# Swapping side chains in an antibody against a bacterial RNA-binding protein

The starting design was an antibody Fv modelled around the C-terminal tail of its target, a bacterial RNA-binding protein.

Target: MVELEKVLLNLVTPMVEEANSLDVRQMPSLNENEIILYVYAKSEDVARLIGRQGSMASALRQMMSIASRIEDKKITIKFETLTL

Starting design: VH: QVQLVQSGAEVKKPGSSVKVSCKASGYTFGYSAVHWVRQAPGQGLEWIGYIIPYPDFTEYNQNFKDKATITADESTNTAYMELSSLRSEDTAFYFCARQEGPSIYWGQGTTVTVSS VL: DIQLTQSPSSLSASVGDRVTMSCKSSQSLLLENNGENVLAWYQQKPGKAPKLLIYWGSTLQSGVPSRFSGSGSGTDFTLTISSLQPEDIATYYCHQGLTQPTFGGGTKLEIK

Computed backbone of the complex, before any changes:
Amino acid sequence: MVELEKVLLNLVTPMVEEANSLDVRQMPSLNENEIILYVYAKSEDVARLIGRQGSMASALRQMMSIASRIEDKKITIKFETLTL
Amino acid sequence: QVQLVQSGAEVKKPGSSVKVSCKASGYTFGYSAVHWVRQAPGQGLEWIGYIIPYPDFTEYNQNFKDKATITADESTNTAYMELSSLRSEDTAFYFCARQEGPSIYWGQGTTVTVSS
Amino acid sequence: DIQLTQSPSSLSASVGDRVTMSCKSSQSLLLENNGENVLAWYQQKPGKAPKLLIYWGSTLQSGVPSRFSGSGSGTDFTLTISSLQPEDIATYYCHQGLTQPTFGGGTKLEIK
Repeated sequence: MVELEKVLLNLVTPMVEEANSLDVRQMPSLNENEIILYVYAKSEDVARLIGRQGSMASALRQMMSIASRIEDKKITIKFETLTL
Repeated sequence: QVQLVQSGAEVKKPGSSVKVSCKASGYTFGYSAVHWVRQAPGQGLEWIGYIIPYPDFTEYNQNFKDKATITADESTNTAYMELSSLRSEDTAFYFCARQEGPSIYWGQGTTVTVSS
Repeated sequence: DIQLTQSPSSLSASVGDRVTMSCKSSQSLLLENNGENVLAWYQQKPGKAPKLLIYWGSTLQSGVPSRFSGSGSGTDFTLTISSLQPEDIATYYCHQGLTQPTFGGGTKLEIK
């Protein structure tokens, strides 16, 4: 579980301009077949990480399944701006 | 200088809807989040949701997901919040706020009054 | 949902006093990678929009007087005014932006 946070963090770090504001945290899910990962970044970097029509977010989810060797669970990636 | 100007006060009947606008001047929307916050009379602050106009990404407080709809029009630099099925409990002062890095810019607020 | 509990709900102090108020979070607000707490302090005067004082737990917003400071980490946070001024009459809210943003119930500060 700690590995999943670090894997996603490593994947998104080169995609953002403000890496110092970037973090990843796994959050509780009511569904045992679901893993929820939150990516925190400033809004401009969140926009980059989502991409047109969510294309980047879909790619990140697919890479997470491959890199983490978790193929039987739904990996949900959610983006949050760090809100003041 | 960045300014957020909200639409004027609204008086509505229960069951109706209202759409509050928040127009930005001095910059183009784009990637910065625009938040909506309300404050009922004599009460604290309550976050409603935000929009990142590009790529049209929204998040809502779960208590408002069936109440509020947040949209943006980049061509006019205007964010909107629509409240549906108004009840007296929705009477409040409504603020928009733009977050850009460590800075936050507030609209002047819009009073929405729901009374029969 | 992350709940924020502020105490006291109201507070009265004299000009020049050191004032402290508390915000407690139901979950840790600390992000491991950057070491920051996603906790802000806002000042609000009647009929006005809130004004950001402190963000990320302890960082003073530009243009805010240095008598304001934030401290704490994880679940326990404190806003301090080192020498209370007449213009500091307001309600103070803590705010977390880690999940769905929430505000504390507020601390109303009055000057005797």

Numbering is sequential along each chain, and antibody residues are labelled heavy or light.

The target's tail, Leu82 to Leu84, lay between the chains, its last residue surrounded by heavy Gln99 and light Tyr42, Leu52, Tyr55 and His95. Heavy loops covered the target helix from Ser43 to Ile50, while the first light loop ran along target Asn20 to Arg25.

All structures and binding changes here were predicted computationally, and none was confirmed by measurement. Each mutant was built on, and compared with, the best design so far: the incumbent.

## Light Glu32Tyr/Asn33Leu

Following light Glu32Tyr/Asn33Leu, the antibody was predicted to bind about as tightly as the starting design, which stayed the incumbent. Light Tyr32 added packing against target Arg25, but light positions 33 and 34 lost hydrogen bonds to the target backbone at Leu22 and Asn20. Gain and loss may have cancelled.

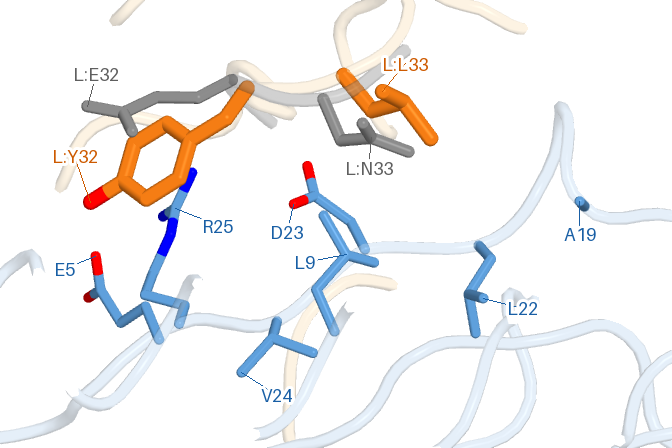
Light Glu32Tyr/Asn33Leu, with old side chains gray, new ones orange, and target residues including Leu22, Asp23 and Arg25 blue. Dashes in these pictures mark polar contacts in a single prediction; the discussion ignores those that don't recur across predictions.

## Light Glu32Tyr/Leu98Phe

The model suggested that light Glu32Tyr/Leu98Phe raised affinity, and both swaps were kept. Light Tyr32 again leaned on target Arg25. Light Phe98 gave up the leucine's backbone hydrogen bond to target Tyr40 but extended its packing to target Arg25 and Leu82. Aromatic rings often sit well against arginine, a plausible reason for the gain, though neither swap was tested alone.

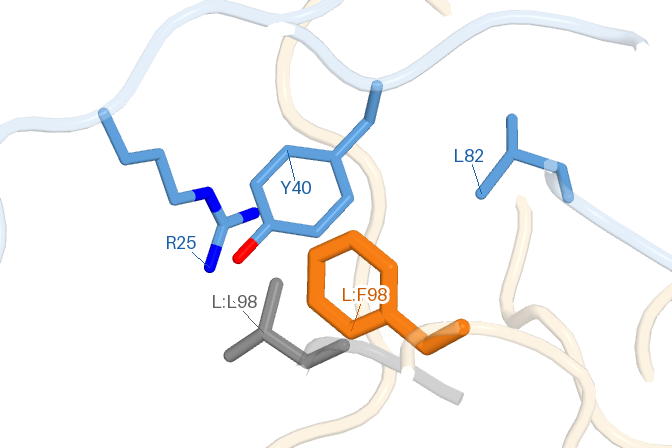
Light Leu98Phe beside target Arg25, Tyr40 and Leu82.

## Heavy Tyr54Gly/Phe57Leu

Scoring heavy Tyr54Gly/Phe57Leu suggested poorer predicted binding, so the incumbent stood. Glycine removed the tyrosine's packing on target Arg52, and leucine still reached target Ile50 but no longer Phe79. The lost ring surfaces apparently outweighed a new salt bridge from heavy Glu74 to target Arg52.

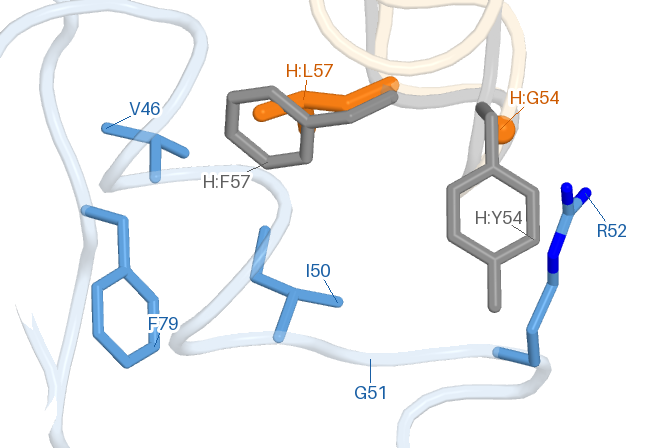
Heavy Tyr54Gly/Phe57Leu near target Ile50, Arg52 and Phe79.

## Heavy Ser32Asn/Gly101His

With heavy Ser32Asn/Gly101His, tighter binding was expected, and this mutant became the incumbent. Heavy Asn32 preserved the serine's hydrogen bond to target Glu44. Heavy Gly101 had only grazed target Leu84, whereas histidine rested against both it and target Lys42. Heavy Gln99 also gained a hydrogen bond to the target's Leu82 backbone. Filling space beside the tail may have helped, but the credit belongs to the pair.

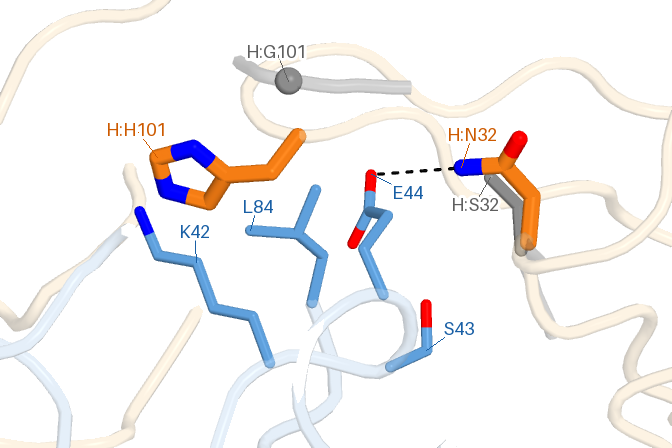
Heavy Ser32Asn/Gly101His with target Lys42, Glu44 and Leu84.

## Heavy Tyr31Lys

Heavy Tyr31Lys left modelled affinity higher than before and was carried forward. Lysine retained the backbone hydrogen bond to target Ser43 and the packing on target Glu44 and Ala47, and added a hydrogen bond between its backbone and that of Glu44. Its positive charge may suit that acidic neighbour enough to offset the nearby target Arg48.

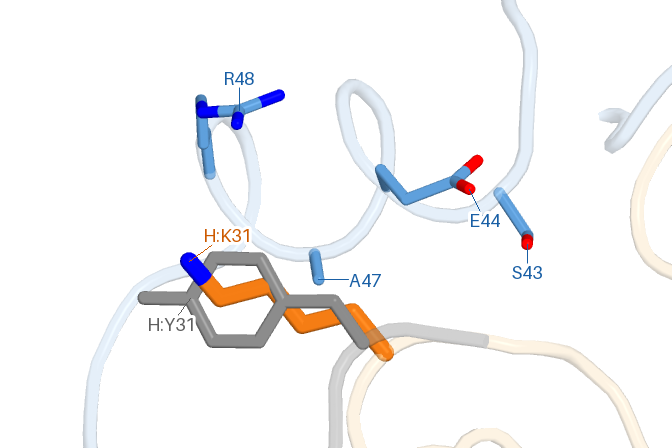
Heavy Tyr31Lys against target Ser43, Glu44, Ala47 and Arg48.

## Light Asn34Tyr

The prediction for light Asn34Tyr was poorer binding, and the swap was dropped. Asparagine had hydrogen-bonded to the target backbone at Asn20; tyrosine bonded at Ala19 instead and lay against both. Distant contacts shifted too, with heavy Lys31 losing its bond to target Ser43. The bulkier residue may have nudged the whole antibody.

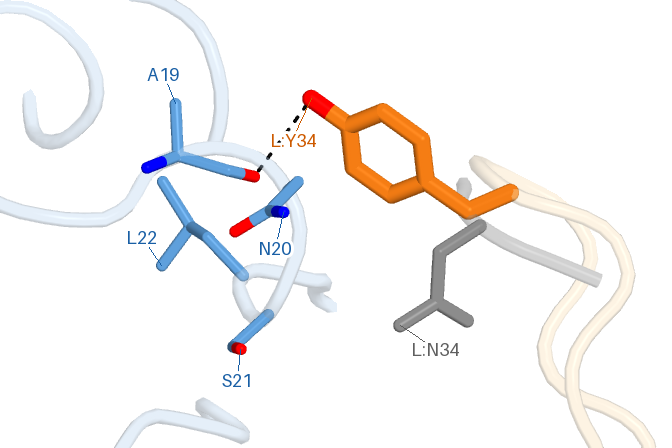
Light Asn34Tyr next to target Ala19 and Asn20.

## Light Leu31Val

Following light Leu31Val, the antibody was predicted to bind less tightly, so leucine stayed. It had nestled against target Asp23 and Tyr40, while valine only skimmed the surface. Both are hydrophobic, but valine was probably too short.

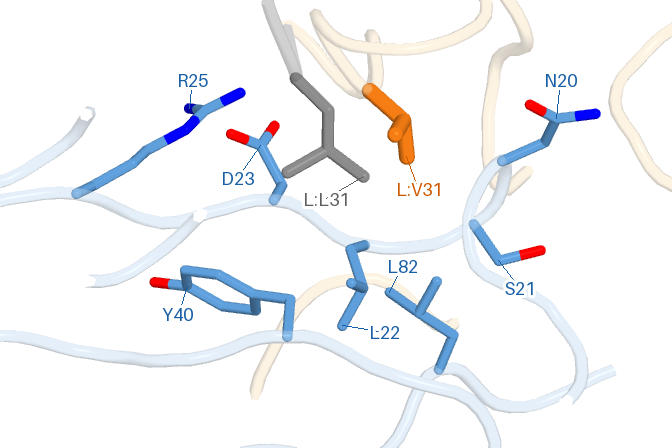
Light Leu31Val among target Asp23, Tyr40 and Leu82.

## Heavy His101Ser/light Phe98Leu

The model put affinity far lower after heavy His101Ser/light Phe98Leu, and neither swap was kept. Heavy His101 had packed against target Lys42, Leu82 and Leu84, whereas serine scarcely reached Leu84. Light Leu98 retained the phenylalanine's contacts with target Arg25, Met27 and Tyr40. The visible loss was at the histidine, although removing the light-chain ring could also have mattered.

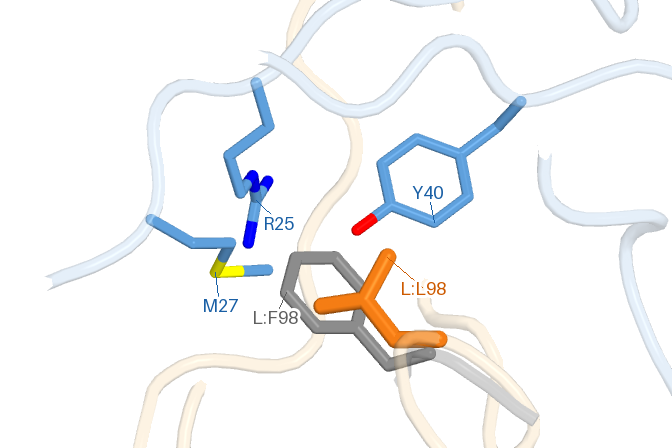
Light Phe98Leu beside target Arg25, Met27 and Tyr40.

## Light Gly97Ile

Scoring light Gly97Ile pointed to weaker predicted binding, and glycine remained. Isoleucine pressed against target Leu82, Thr83 and Leu84, where glycine had made little contact. However, heavy Gln99 lost its packing and hydrogen bond to target Leu84. The added bulk seems to have disturbed how the tail was seated.

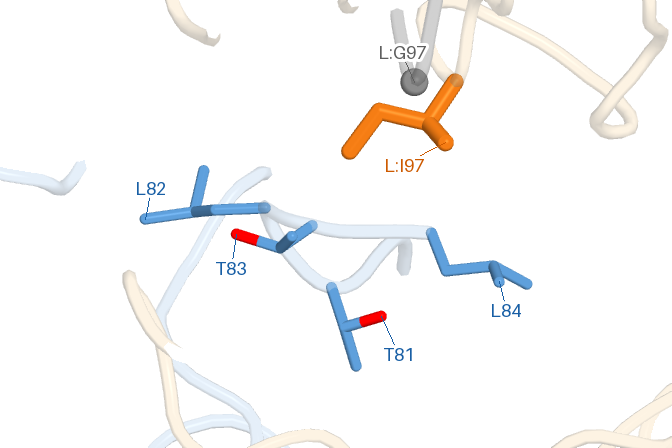
Light Gly97Ile alongside target Thr81 to Leu84.

## Light Tyr32Arg

With light Tyr32Arg, the mutant was expected to bind about as tightly as the incumbent, which held its place. Arginine formed a salt bridge with target Glu5 and still lay against target Arg25. It also brought like charges together and gave up hydrogen bonds to target Asp23 and Arg25, plausibly an even trade.

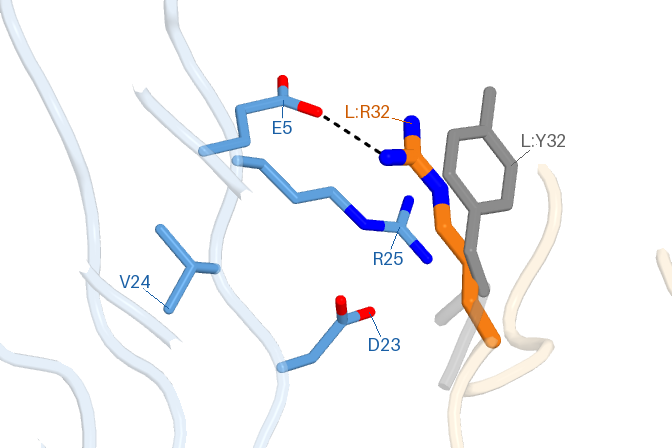
Light Tyr32Arg near target Glu5, Asp23 and Arg25.

## Light Leu31His/Tyr55Leu

Light Leu31His/Tyr55Leu left computed affinity far lower and was discarded. Light His31 gained hydrogen bonds to the target backbone at Ser21 and Leu22 but lost the leucine's contact with target Tyr40. Light Leu55 still touched target Leu84, though without a broad ring. Either swap could have been costly.

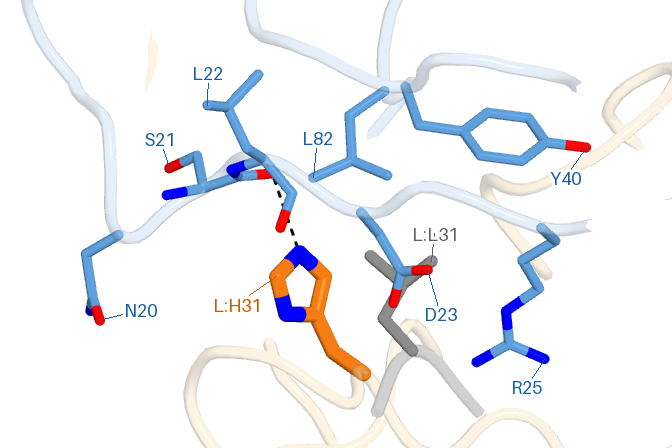
Light Leu31His with target Ser21, Leu22, Asp23 and Tyr40.

## Light Asn33Asp/Tyr55Gln

Far poorer binding was predicted for light Asn33Asp/Tyr55Gln, leaving the incumbent unchanged. Light Asn33 had hydrogen-bonded to target Leu22 and Asp23, and light Tyr55 had flanked target Leu84. The mutant could not be placed reliably on the target, so its contacts are unknown. Aspartate might repel target Asp23, and polar glutamine might cover a leucine poorly.

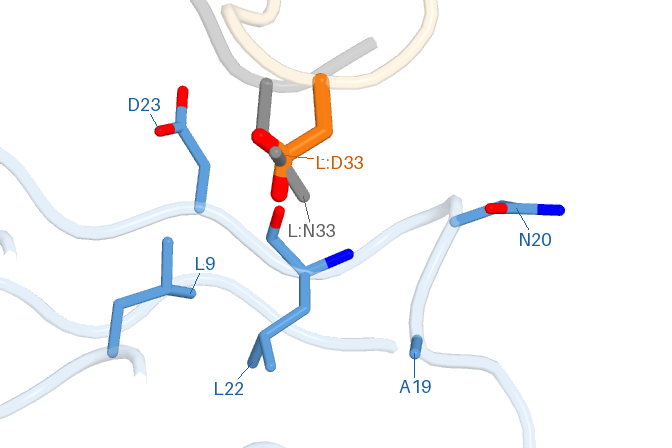
Light Asn33Asp with target Ala19, Leu22 and Asp23.

## Light Tyr55Met

Following light Tyr55Met, the antibody was predicted to bind far less tightly, so tyrosine stayed. Methionine still touched target Leu84. Elsewhere, heavy Gln99 and light Asn33 lost hydrogen bonds to target Thr81 and Asp23, and light Leu31 moved from target Tyr40 to Leu82. These shifts do not clearly explain so large a drop. Since every mutant lacking this framework tyrosine fared badly, its ring may help shape the pocket for the tail.

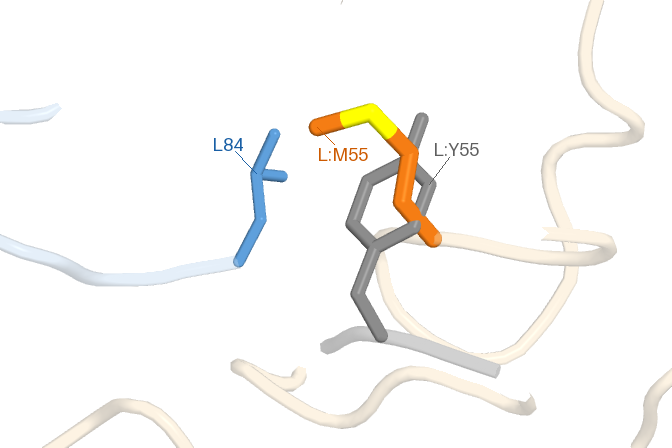
Light Tyr55Met beside target Leu84.

## Heavy Pro55Val

The model suggested that heavy Pro55Val increased affinity, making this mutant the incumbent. Valine covered the same target residues as proline: Ala47, Ile50 and Gly51. Nearby, heavy Tyr54 gained packing and a backbone hydrogen bond with target Arg52, and heavy Tyr50 gained a hydrogen bond to target Thr81. Releasing proline's backbone constraint may have let the loop settle. The contacts lost with light Tyr55Met were lost here too, so they alone probably did not cause that earlier drop.

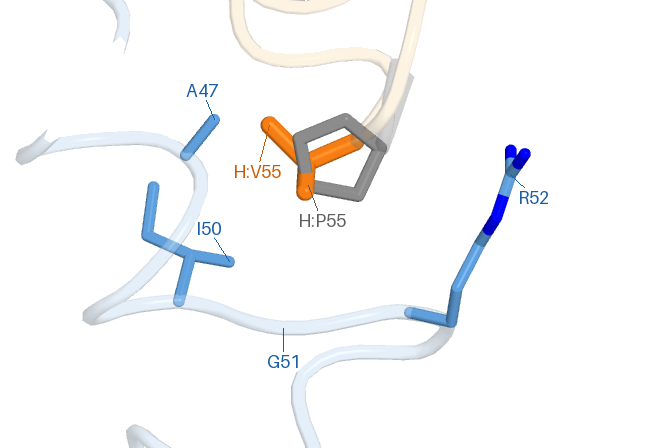
Heavy Pro55Val against target Ala47, Ile50, Gly51 and Arg52.

## Heavy Tyr50Arg/light Pro101Leu

Scoring heavy Tyr50Arg/light Pro101Leu indicated far poorer predicted binding, and the pair was dropped. Heavy Arg50 still hydrogen-bonded to target Thr81 but lost the tyrosine's packing and its bond to that residue's backbone. Light Leu101 touched target Thr83 as proline had, while heavy Gln99 lost hold of target Leu84. Either swap may have unsettled the tail, despite new contacts along it.

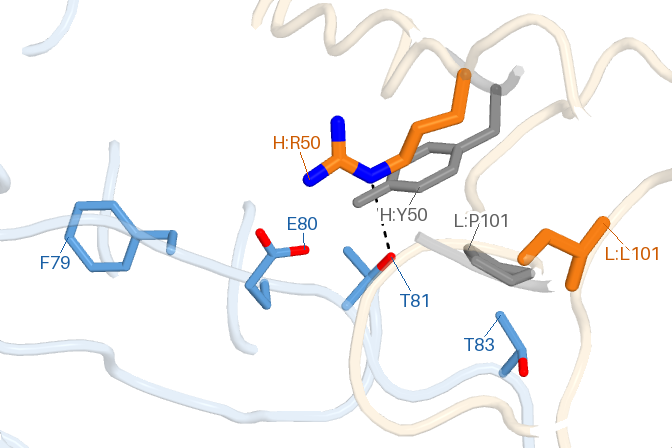
Heavy Tyr50Arg/light Pro101Leu near target Glu80, Thr81 and Thr83.

## The final design

The best design combined heavy Tyr31Lys/Ser32Asn/Pro55Val/Gly101His with light Glu32Tyr/Leu98Phe. It had a confidently modelled interface and was predicted to bind far better than the start.

Final design: VH: QVQLVQSGAEVKKPGSSVKVSCKASGYTFGKNAVHWVRQAPGQGLEWIGYIIPYVDFTEYNQNFKDKATITADESTNTAYMELSSLRSEDTAFYFCARQEHPSIYWGQGTTVTVSS VL: DIQLTQSPSSLSASVGDRVTMSCKSSQSLLLYNNGENVLAWYQQKPGKAPKLLIYWGSTLQSGVPSRFSGSGSGTDFTLTISSLQPEDIATYYCHQGFTQPTFGGGTKLEIK

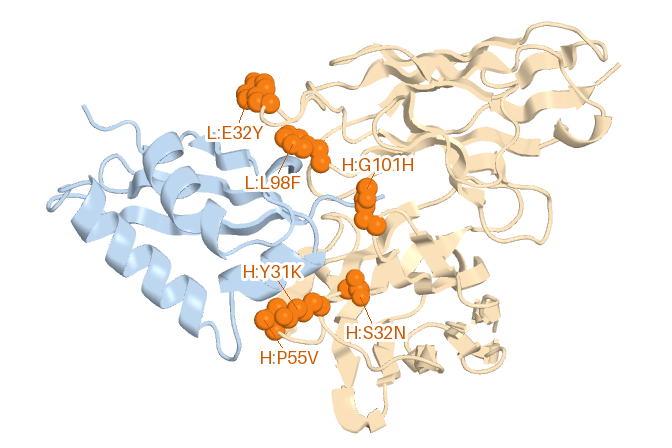
The final complex, with the target pale blue, the antibody pale orange and side chains that differ from the start as orange spheres.

## What this target wants

The predictions favor a snug pocket for target Thr81 to Leu84, lined by light Tyr42, Tyr55 and His95 and heavy Tyr50, Gln99 and His101. Replacing light Tyr55 or putting bulk at light Gly97 looks best avoided. Heavy His101 had support only from paired swaps.

Around target Asp23, Arg25 and Tyr40, they favor leucine's reach at light 31 and the aromatic pair of light Tyr32 and Phe98, although arginine did about as well at light 32. Small, neutral asparagines at light 33 and 34 suit the exposed target backbone, and no mutant replacing either came out ahead.

Along the target helix, they favor lysine at heavy 31, a small polar residue at heavy 32 and valine over proline at heavy 55. They argue against trimming both rings at heavy 54 and 57. Across the interface, new contacts were no guarantee of better predicted binding, so each swap is worth checking for what it displaces.